The site on the DUF4352 domain-containing protein from Salipaludibacillus neizhouensis posed a mixed chemical problem. Aromatic and aliphatic side chains lay among charged groups and exposed backbone, so a binder had to cover greasy surface without leaving polar atoms unpaired. The starting design was an 84-residue minibinder that met the site mainly with its β-strands. All structures and outcomes described here were computed, and none was checked by experiment.

Target sequence: MHGAGTKKDFWIVYKMRFAQYEEAIKNGAKFVIEGRASEDEEFSEHFGEKETFDFAVSEEQGKSIESSENFYKDSLIIDNMGTKEMIKEFTDINDTKEIDGVSITMEGLQYTEFTPNDLYEESFESFGDNEIVALTMKFQIENKSKETIDVYSLRTILDVNGGETRIQSHGMLEDINRTEVEVEPGSSSERLLVFLFDKKYFEIYENMVLEFGPLTGMEVGELFGGESVEFEIPKE

Starting binder sequence: MFSTVVVFELENGEKVTAWIWALHGRVVVDLLGPDGSSQYNPLNVTAETEEEFEKILEKVVEELKELLEKGDFDKVDELEIEQD

The predicted pose of the binder on its target:
């Protein structure tokens, strides 16, 4: 048996079970597992070749598991990634900050316990067997400036306990794939931000502050001198 | 939309999950650490076909591996990928 001391990192490429994958392939999802010599005899699924193909997951609007009209429509809900159980909700916060001519309003937020379904277990593998808390925040961005805002590159960082831990929002879990990637002068956009926590670490976090910005332009870097704003994030 | 998940296992047994996807053609890397810490990089490259995505993915995975081997989880937002 070879010693593991010669490797410092591992590659793990997960594949959904084939029965589920055949249905997902109809929806454009593709996921490739590197085949092994003992499986080279199985036609069509084993190429015995050194090539690896990663799967592209088709976006399907309207899929929802246990979707509740009470949950913000982030990708955890819309793409049927699992189920949520409400822990705490803060509605009607409506805290507005300004970056030059851009108004940023935190309307509300939801803490939920999230349980991935079988199809998405690998996507949350870094949590292992631990429980997951999802924080989904709802923002309104009103652009009264003369600049077009690139929200695809939007930087939002959750500072925990004065910067001991810094967490960026998860763009794949936001509803960004269903919205414009920019906010033109005179326009508005609703944004959801999503943060994930291992519940045991979340339980000991005391202070959370969201840094929103700096904003960037489509053809230029930072706008408005690199200004950002902060939102105090209630946990309780 | 094209997407994949790659899991890196660090020396100490902890795992980092990379969500790599193309949104409106633009490739994005979203790393999730074991405590919920994360890094996000909307790369300045595009993939309009599955083949383009697979080629970019190979480069992204290689660069992420090098960063994580150095312990540079906090530098993912500095990652750049050359596109031919």

Each mutant was built on the template, meaning the best design up to that point, and compared with it. Residues belong to the binder unless labelled as the target's.

The first mutant was L32Q+G36D. L32, in strand 3, had rested on target F127 and H170, while G36, in strand 4, had only grazed the target. Against the starting design, the predicted advantage went to the mutant by a wide margin. Q32 kept the leucine's packing and added a hydrogen bond to target H170. D36 lay against target F197, D198 and Y201, and hydrogen-bonded to the target's D198 backbone and Y205. Both edits plausibly helped by supplying polar partners, though their shares could not be separated. Both entered the template.

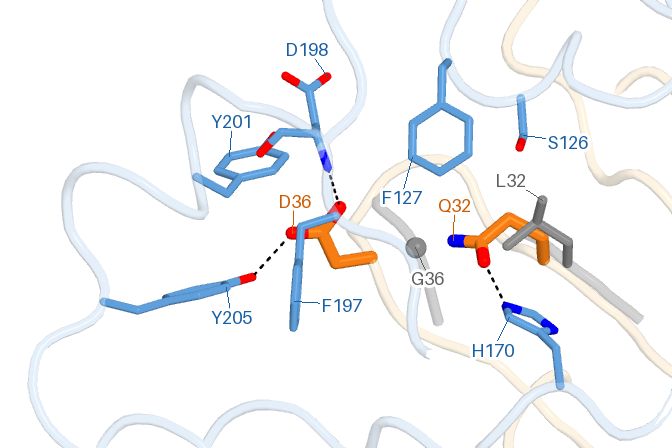
G36D and L32Q near target F127, H170, D198, Y201 and Y205, with old side chains in gray, new ones in orange and target residues in blue. The close-ups each come from a single predicted structure, whose polar contacts are dashed; the text counts only contacts that most of the models share.

In R26N+L31I, both edits fell in strand 3. R26 had formed a salt bridge with target D150, a hydrogen bond with target S153 and contacts with target Y152, whereas L31 had brushed target H170. Predicted affinity went down. N26 held on to target Y152 but lost the other links, and I31 stayed peripheral. The short, neutral amide probably could not replace arginine's reach and charge.

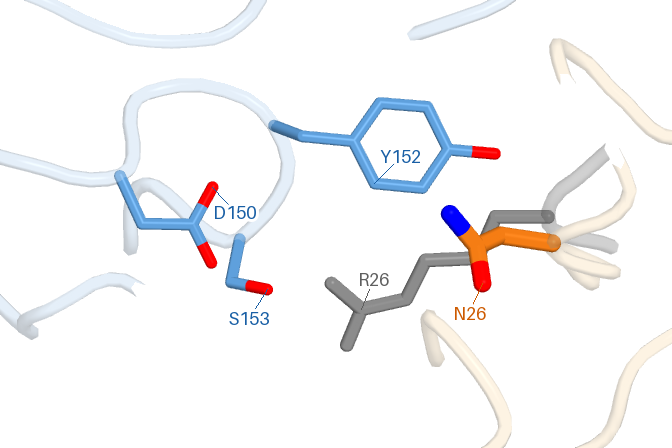
R26N beside target D150, Y152 and S153.

Next came T4I+H24Y+D77N. T4 had skimmed target Y14 and K15, and loop residue H24 had leaned on target V181. D77, in helix 2, had paired with target R166 and hydrogen-bonded to target Q168. In the modelled complex, the mutant bound less favorably than the template. The binder shifted, and Y24 still met target V181, but I4 and N77 made no lasting contact. Neutralizing the aspartate was a likely cost.

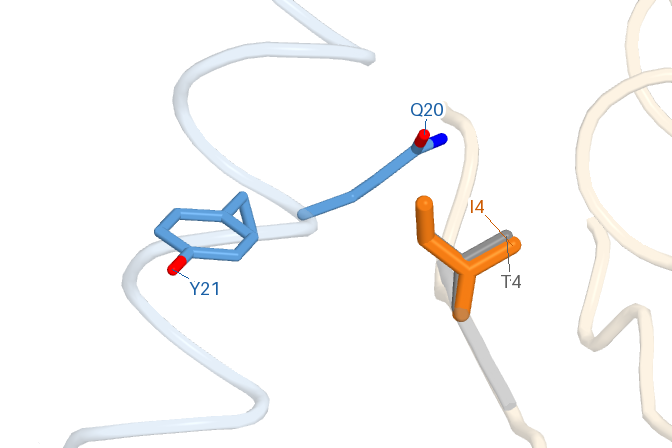
T4I with target Q20 and Y21, the old binder overlaid on the new pose.

E9I+Q32Y+L57F altered E9, which had glanced off target W11; Q32, the hydrogen-bond partner of target H170; and L57, which had no steady contact. The combination was predicted to be strongly unfavorable for binding. Y32 still covered target F127 and H170 and gained a backbone hydrogen bond to target S126, but the bond to the histidine disappeared. I9 and F57 hardly reached the target. The bulky ring may have displaced the sheet, since D36 also lost its packing on target D198.

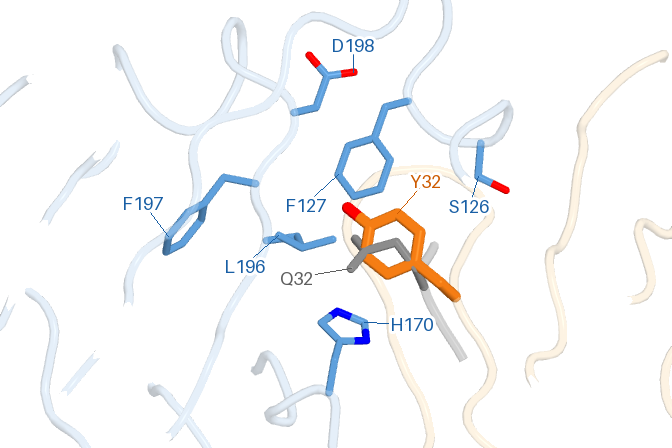
Q32Y among target S126, F127, H170 and D198.

In G33E+K65S+D74E, K65 of helix 1 had lain on target D9 and F10, while G33 and D74 had been at the fringes of target S126 and R166, respectively. These edits produced about the same computed binding as the template, which was retained. E33 remained marginal, and S65 and E74 had no steady partner. The lysine's contact therefore seemed dispensable.

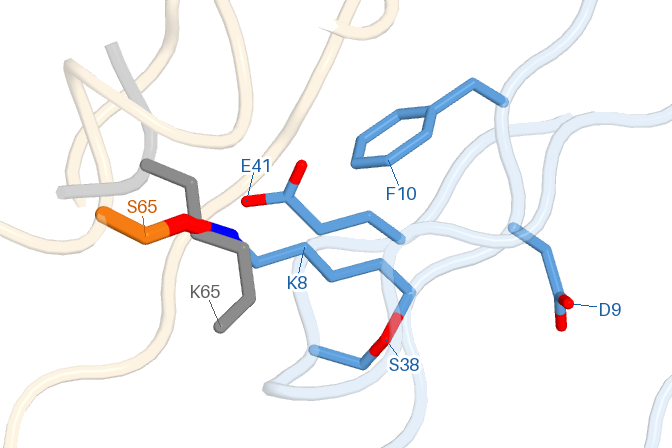
K65S near target K8, D9 and F10.

S38D+E62Q involved S38 in strand 4, which had hydrogen-bonded to the backbone of target R166 and Q168, and E62, which had no stable contact. The predicted advantage lay with the template. In a shifted pose, D38 packed on target I167 and H170 and hydrogen-bonded to target H170 and Q168, but lost the backbone pairing with target R166. Q62 stayed clear. A small serine may have suited this close approach of backbones better.

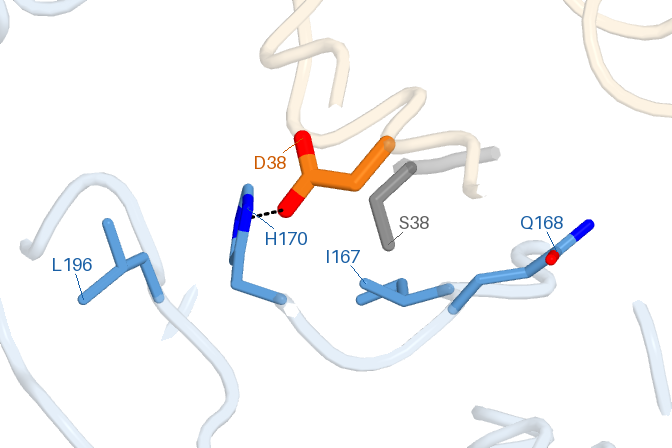
S38D beside target I167, Q168 and H170.

In F2N+L23H+D35Y, L23 of strand 2 had nestled against target Y152, I176 and N177. F2 had no steady partner, and loop residue D35 had skirted target T165, Y201 and Y205. Predicted affinity fell sharply. H23 retained target Y152 and gained a backbone hydrogen bond to it, Y35 settled on target Y201, and N2 stayed unengaged. The binder moved, and D77 lost its bond to target Q168. These contacts did not single out a responsible edit.

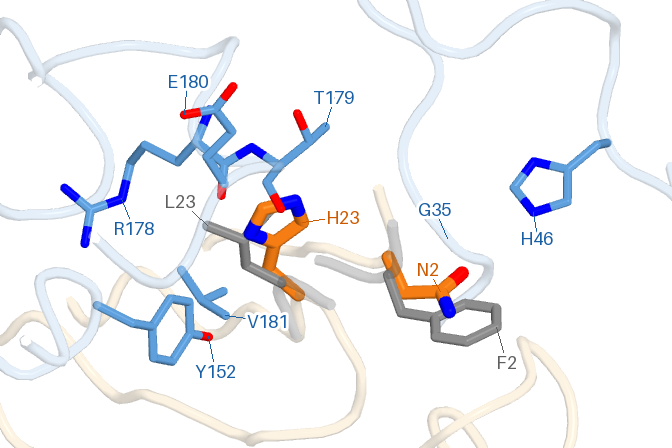
L23H and F2N, drawn with target residues including H46, Y152 and V181.

S38F+Y40G+E50A changed the backbone-bonding S38 together with Y40, which had covered target G171 and hydrogen-bonded to the backbone of target Y152. E50 had no regular contact. In the model, this mutant bound far less favorably than the template. F38 spread over target Q168, S169 and H170, G40 offered just a backbone bond to target Q168, and A50 remained unengaged. D30 lost its hold on target H170. Added bulk at 38 and a missing ring at 40 probably disturbed the seating of the sheet.

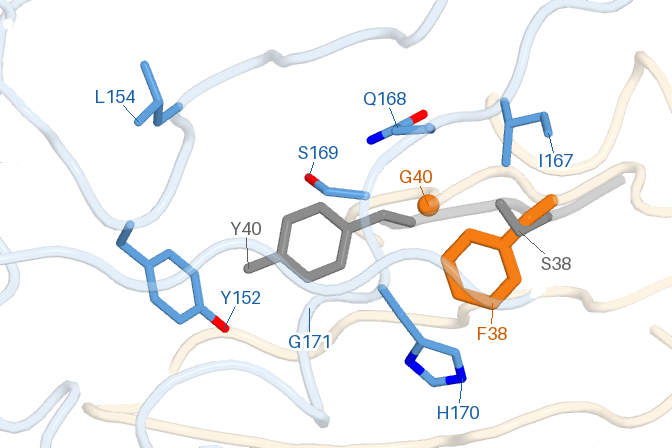
S38F and Y40G near target Y152, Q168, H170 and G171.

In V27G+E50F+L57F, V27 had lightly touched target Y152, and neither helix 1 residue had a steady partner. The set was predicted to be unfavorable for binding. G27 made a backbone hydrogen bond to target Y152, but neither phenylalanine found a lasting contact. Glycine may have loosened strand 3, since it favors β-structure much less than valine does.

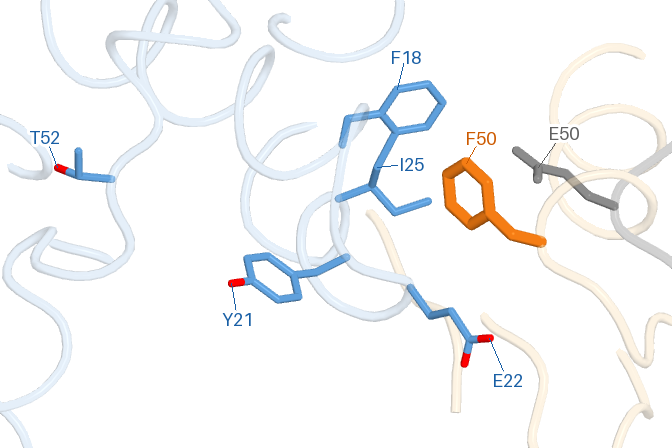
E50F with target F18, Y21, E22 and I25.

V7M+E58P+E62A replaced V7, which had packed on target V13 and E125, and two helix 1 glutamates without stable contacts. The edits produced far looser predicted binding. The complex could not be placed reliably, so no new contacts could be read. A proline within helix 1 may have damaged the fold, although this remained conjecture.

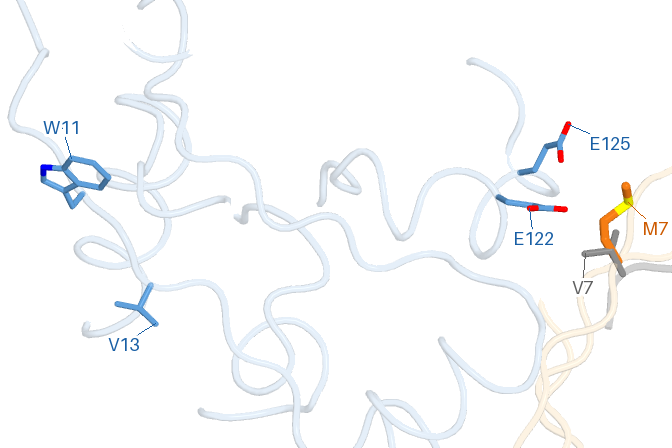
V7M near target W11, V13, E122 and E125.

In L23H+V28M+G33Q, L23 had contacted target Y152, I176 and N177, V28 had sat on target Y152, and G33 had bordered target S126. Here the predicted advantage went to the mutant. In a shifted pose, H23 hydrogen-bonded to target Y152 through both backbone and side chain, and packed on target N177. M28 stayed on the tyrosine and Q33 remained peripheral, while R26 gave up its backbone bond to that tyrosine. Polar pairing combined with flexible packing may have helped. However, L23H had also appeared in a much poorer mutant, where its side-chain bond was absent, so it could not be credited alone. All three edits joined the template.

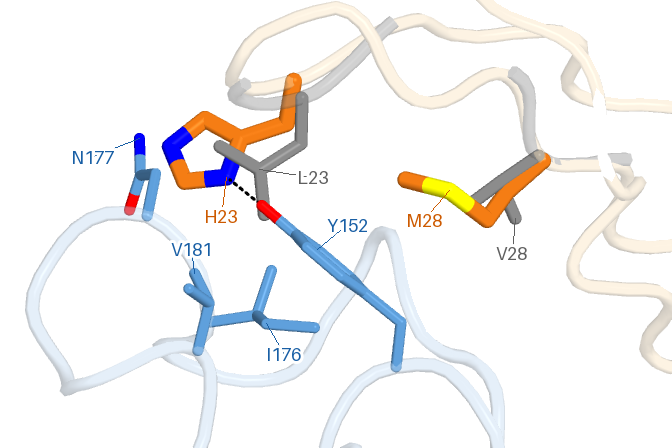
L23H and V28M beside target Y152, I176 and N177.

T4L+V6A+D35S changed residues with only glancing contacts: T4 by target V13 to K15, V6 by target I12, and D35 by target T165, Y201 and Y205. Predicted affinity decreased. L4 packed on target Y14, and A6 and S35 stayed marginal. As the pose moved, T17 and W19 lost contacts with target S123 and F124. Reshaping strand 1 may thus have unsettled neighboring strand 2.

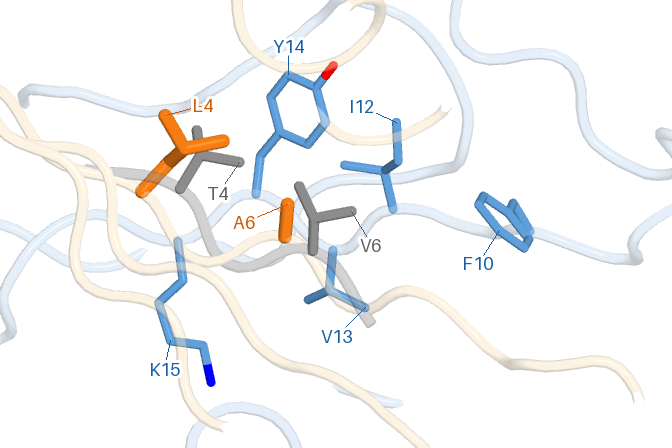
T4L and V6A along target I12, V13, Y14 and K15.

In M1V+V7I+D36H, M1 had rested on target F18 and M172, and V7 on target E125. D36 had been lodged against target F197, D198, Y201 and Y205. The modelled mutant bound less favorably than the template. V1 largely withdrew, while I7 added target E122. H36 kept target Y201 and the hydrogen bond to target Y205, but lost the bond to the target's D198 backbone. Imidazole was probably a poorer acceptor there than carboxylate, though the shorter residue 1 may also have mattered.

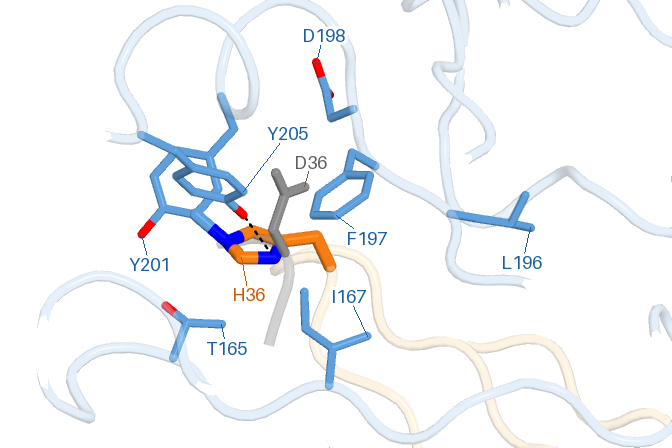
D36H among target F197, D198, Y201 and Y205.

S3N+D36Y paired another replacement of that aspartate with an edit at S3, which had grazed target M16 and M172. It was predicted to be strongly unfavorable for binding. N3 packed on target M172, but Y36 lost all the aspartate's interactions and merely brushed target R166 and I167. T17 and W19 also lost hydrogen bonds to the target backbone. As with histidine, a ring seemed ill suited to a niche that had accommodated a compact acceptor.

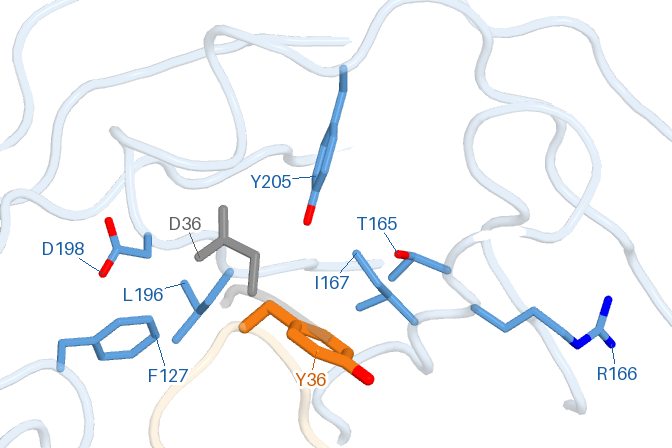
D36Y near target R166, I167, D198 and Y205.

In F2V+H24Y, F2 had skimmed target F18 and H24 had leaned on target V181. The pair produced roughly equivalent predicted binding, and the template was kept. V2 had no steady contact, and Y24 only grazed target Y152 and V181. Both positions appeared tolerant, suggesting that the earlier decline with T4I+H24Y+D77N had come from the other edits.

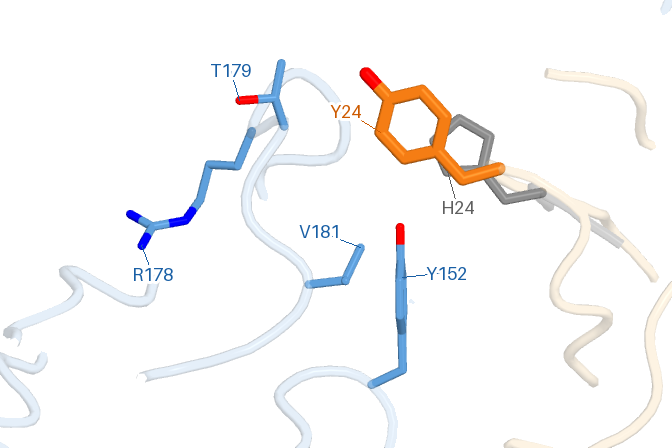
H24Y beside target Y152 and V181.

V6L+K15G+R26P replaced V6, at the margin of target I12, along with K15 and R26, which had formed salt bridges with target E125 and D150, respectively. The template held a large predicted advantage. Both bridges vanished. P26 still engaged target Y152, L6 and G15 scarcely met the target, and T17 and W19 lost their bonds to its backbone. Glycine and proline probably compounded the loss of charge by destabilizing their strands.

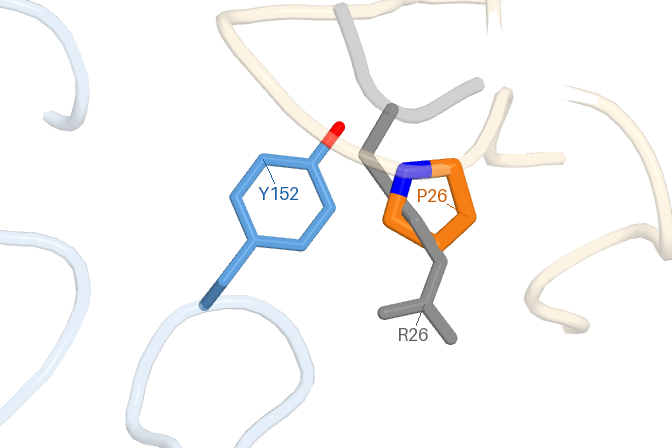
R26P with target Y152, the old binder overlaid on the new pose.

The best design overall carried L23H+V28M+L32Q+G33Q+G36D. It had a confidently modelled interface and was predicted to bind far better than the starting design.

Final binder sequence: MFSTVVVFELENGEKVTAWIWAHHGRVMVDLQQPDDSSQYNPLNVTAETEEEFEKILEKVVEELKELLEKGDFDKVDELEIEQD

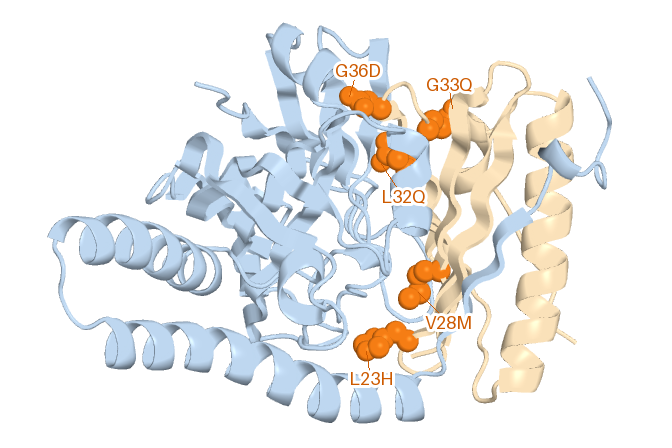
The final complex, with the target in pale blue, the binder in pale orange and side chains differing from the start as orange spheres.

For this target, the predictions favored a sheet with a hydrophobic center and well-matched polar groups around it. W19 and W21 covered the patch around target F124, M172 and I176, and D30 bonded to target H170, although none of the three was varied. The preferred set included a compact acceptor, aspartate, at 36 for the target's D198 backbone and Y205, and glutamine at 32 for target H170. It also included a small serine at 38 for backbone pairing, and H23, M28 and Y40 around target Y152. Designs fared better when K15, R26 and D77 kept their charges opposite target E125, D150 and R166.

The predictions disfavored rings at 32, 36 and 38, glycine or proline in place of strand residues, and proline in helix 1, while positions 2, 24, 33, 65 and 74 appeared permissive. Because every mutant combined several edits, these preferences for individual positions remained inferences.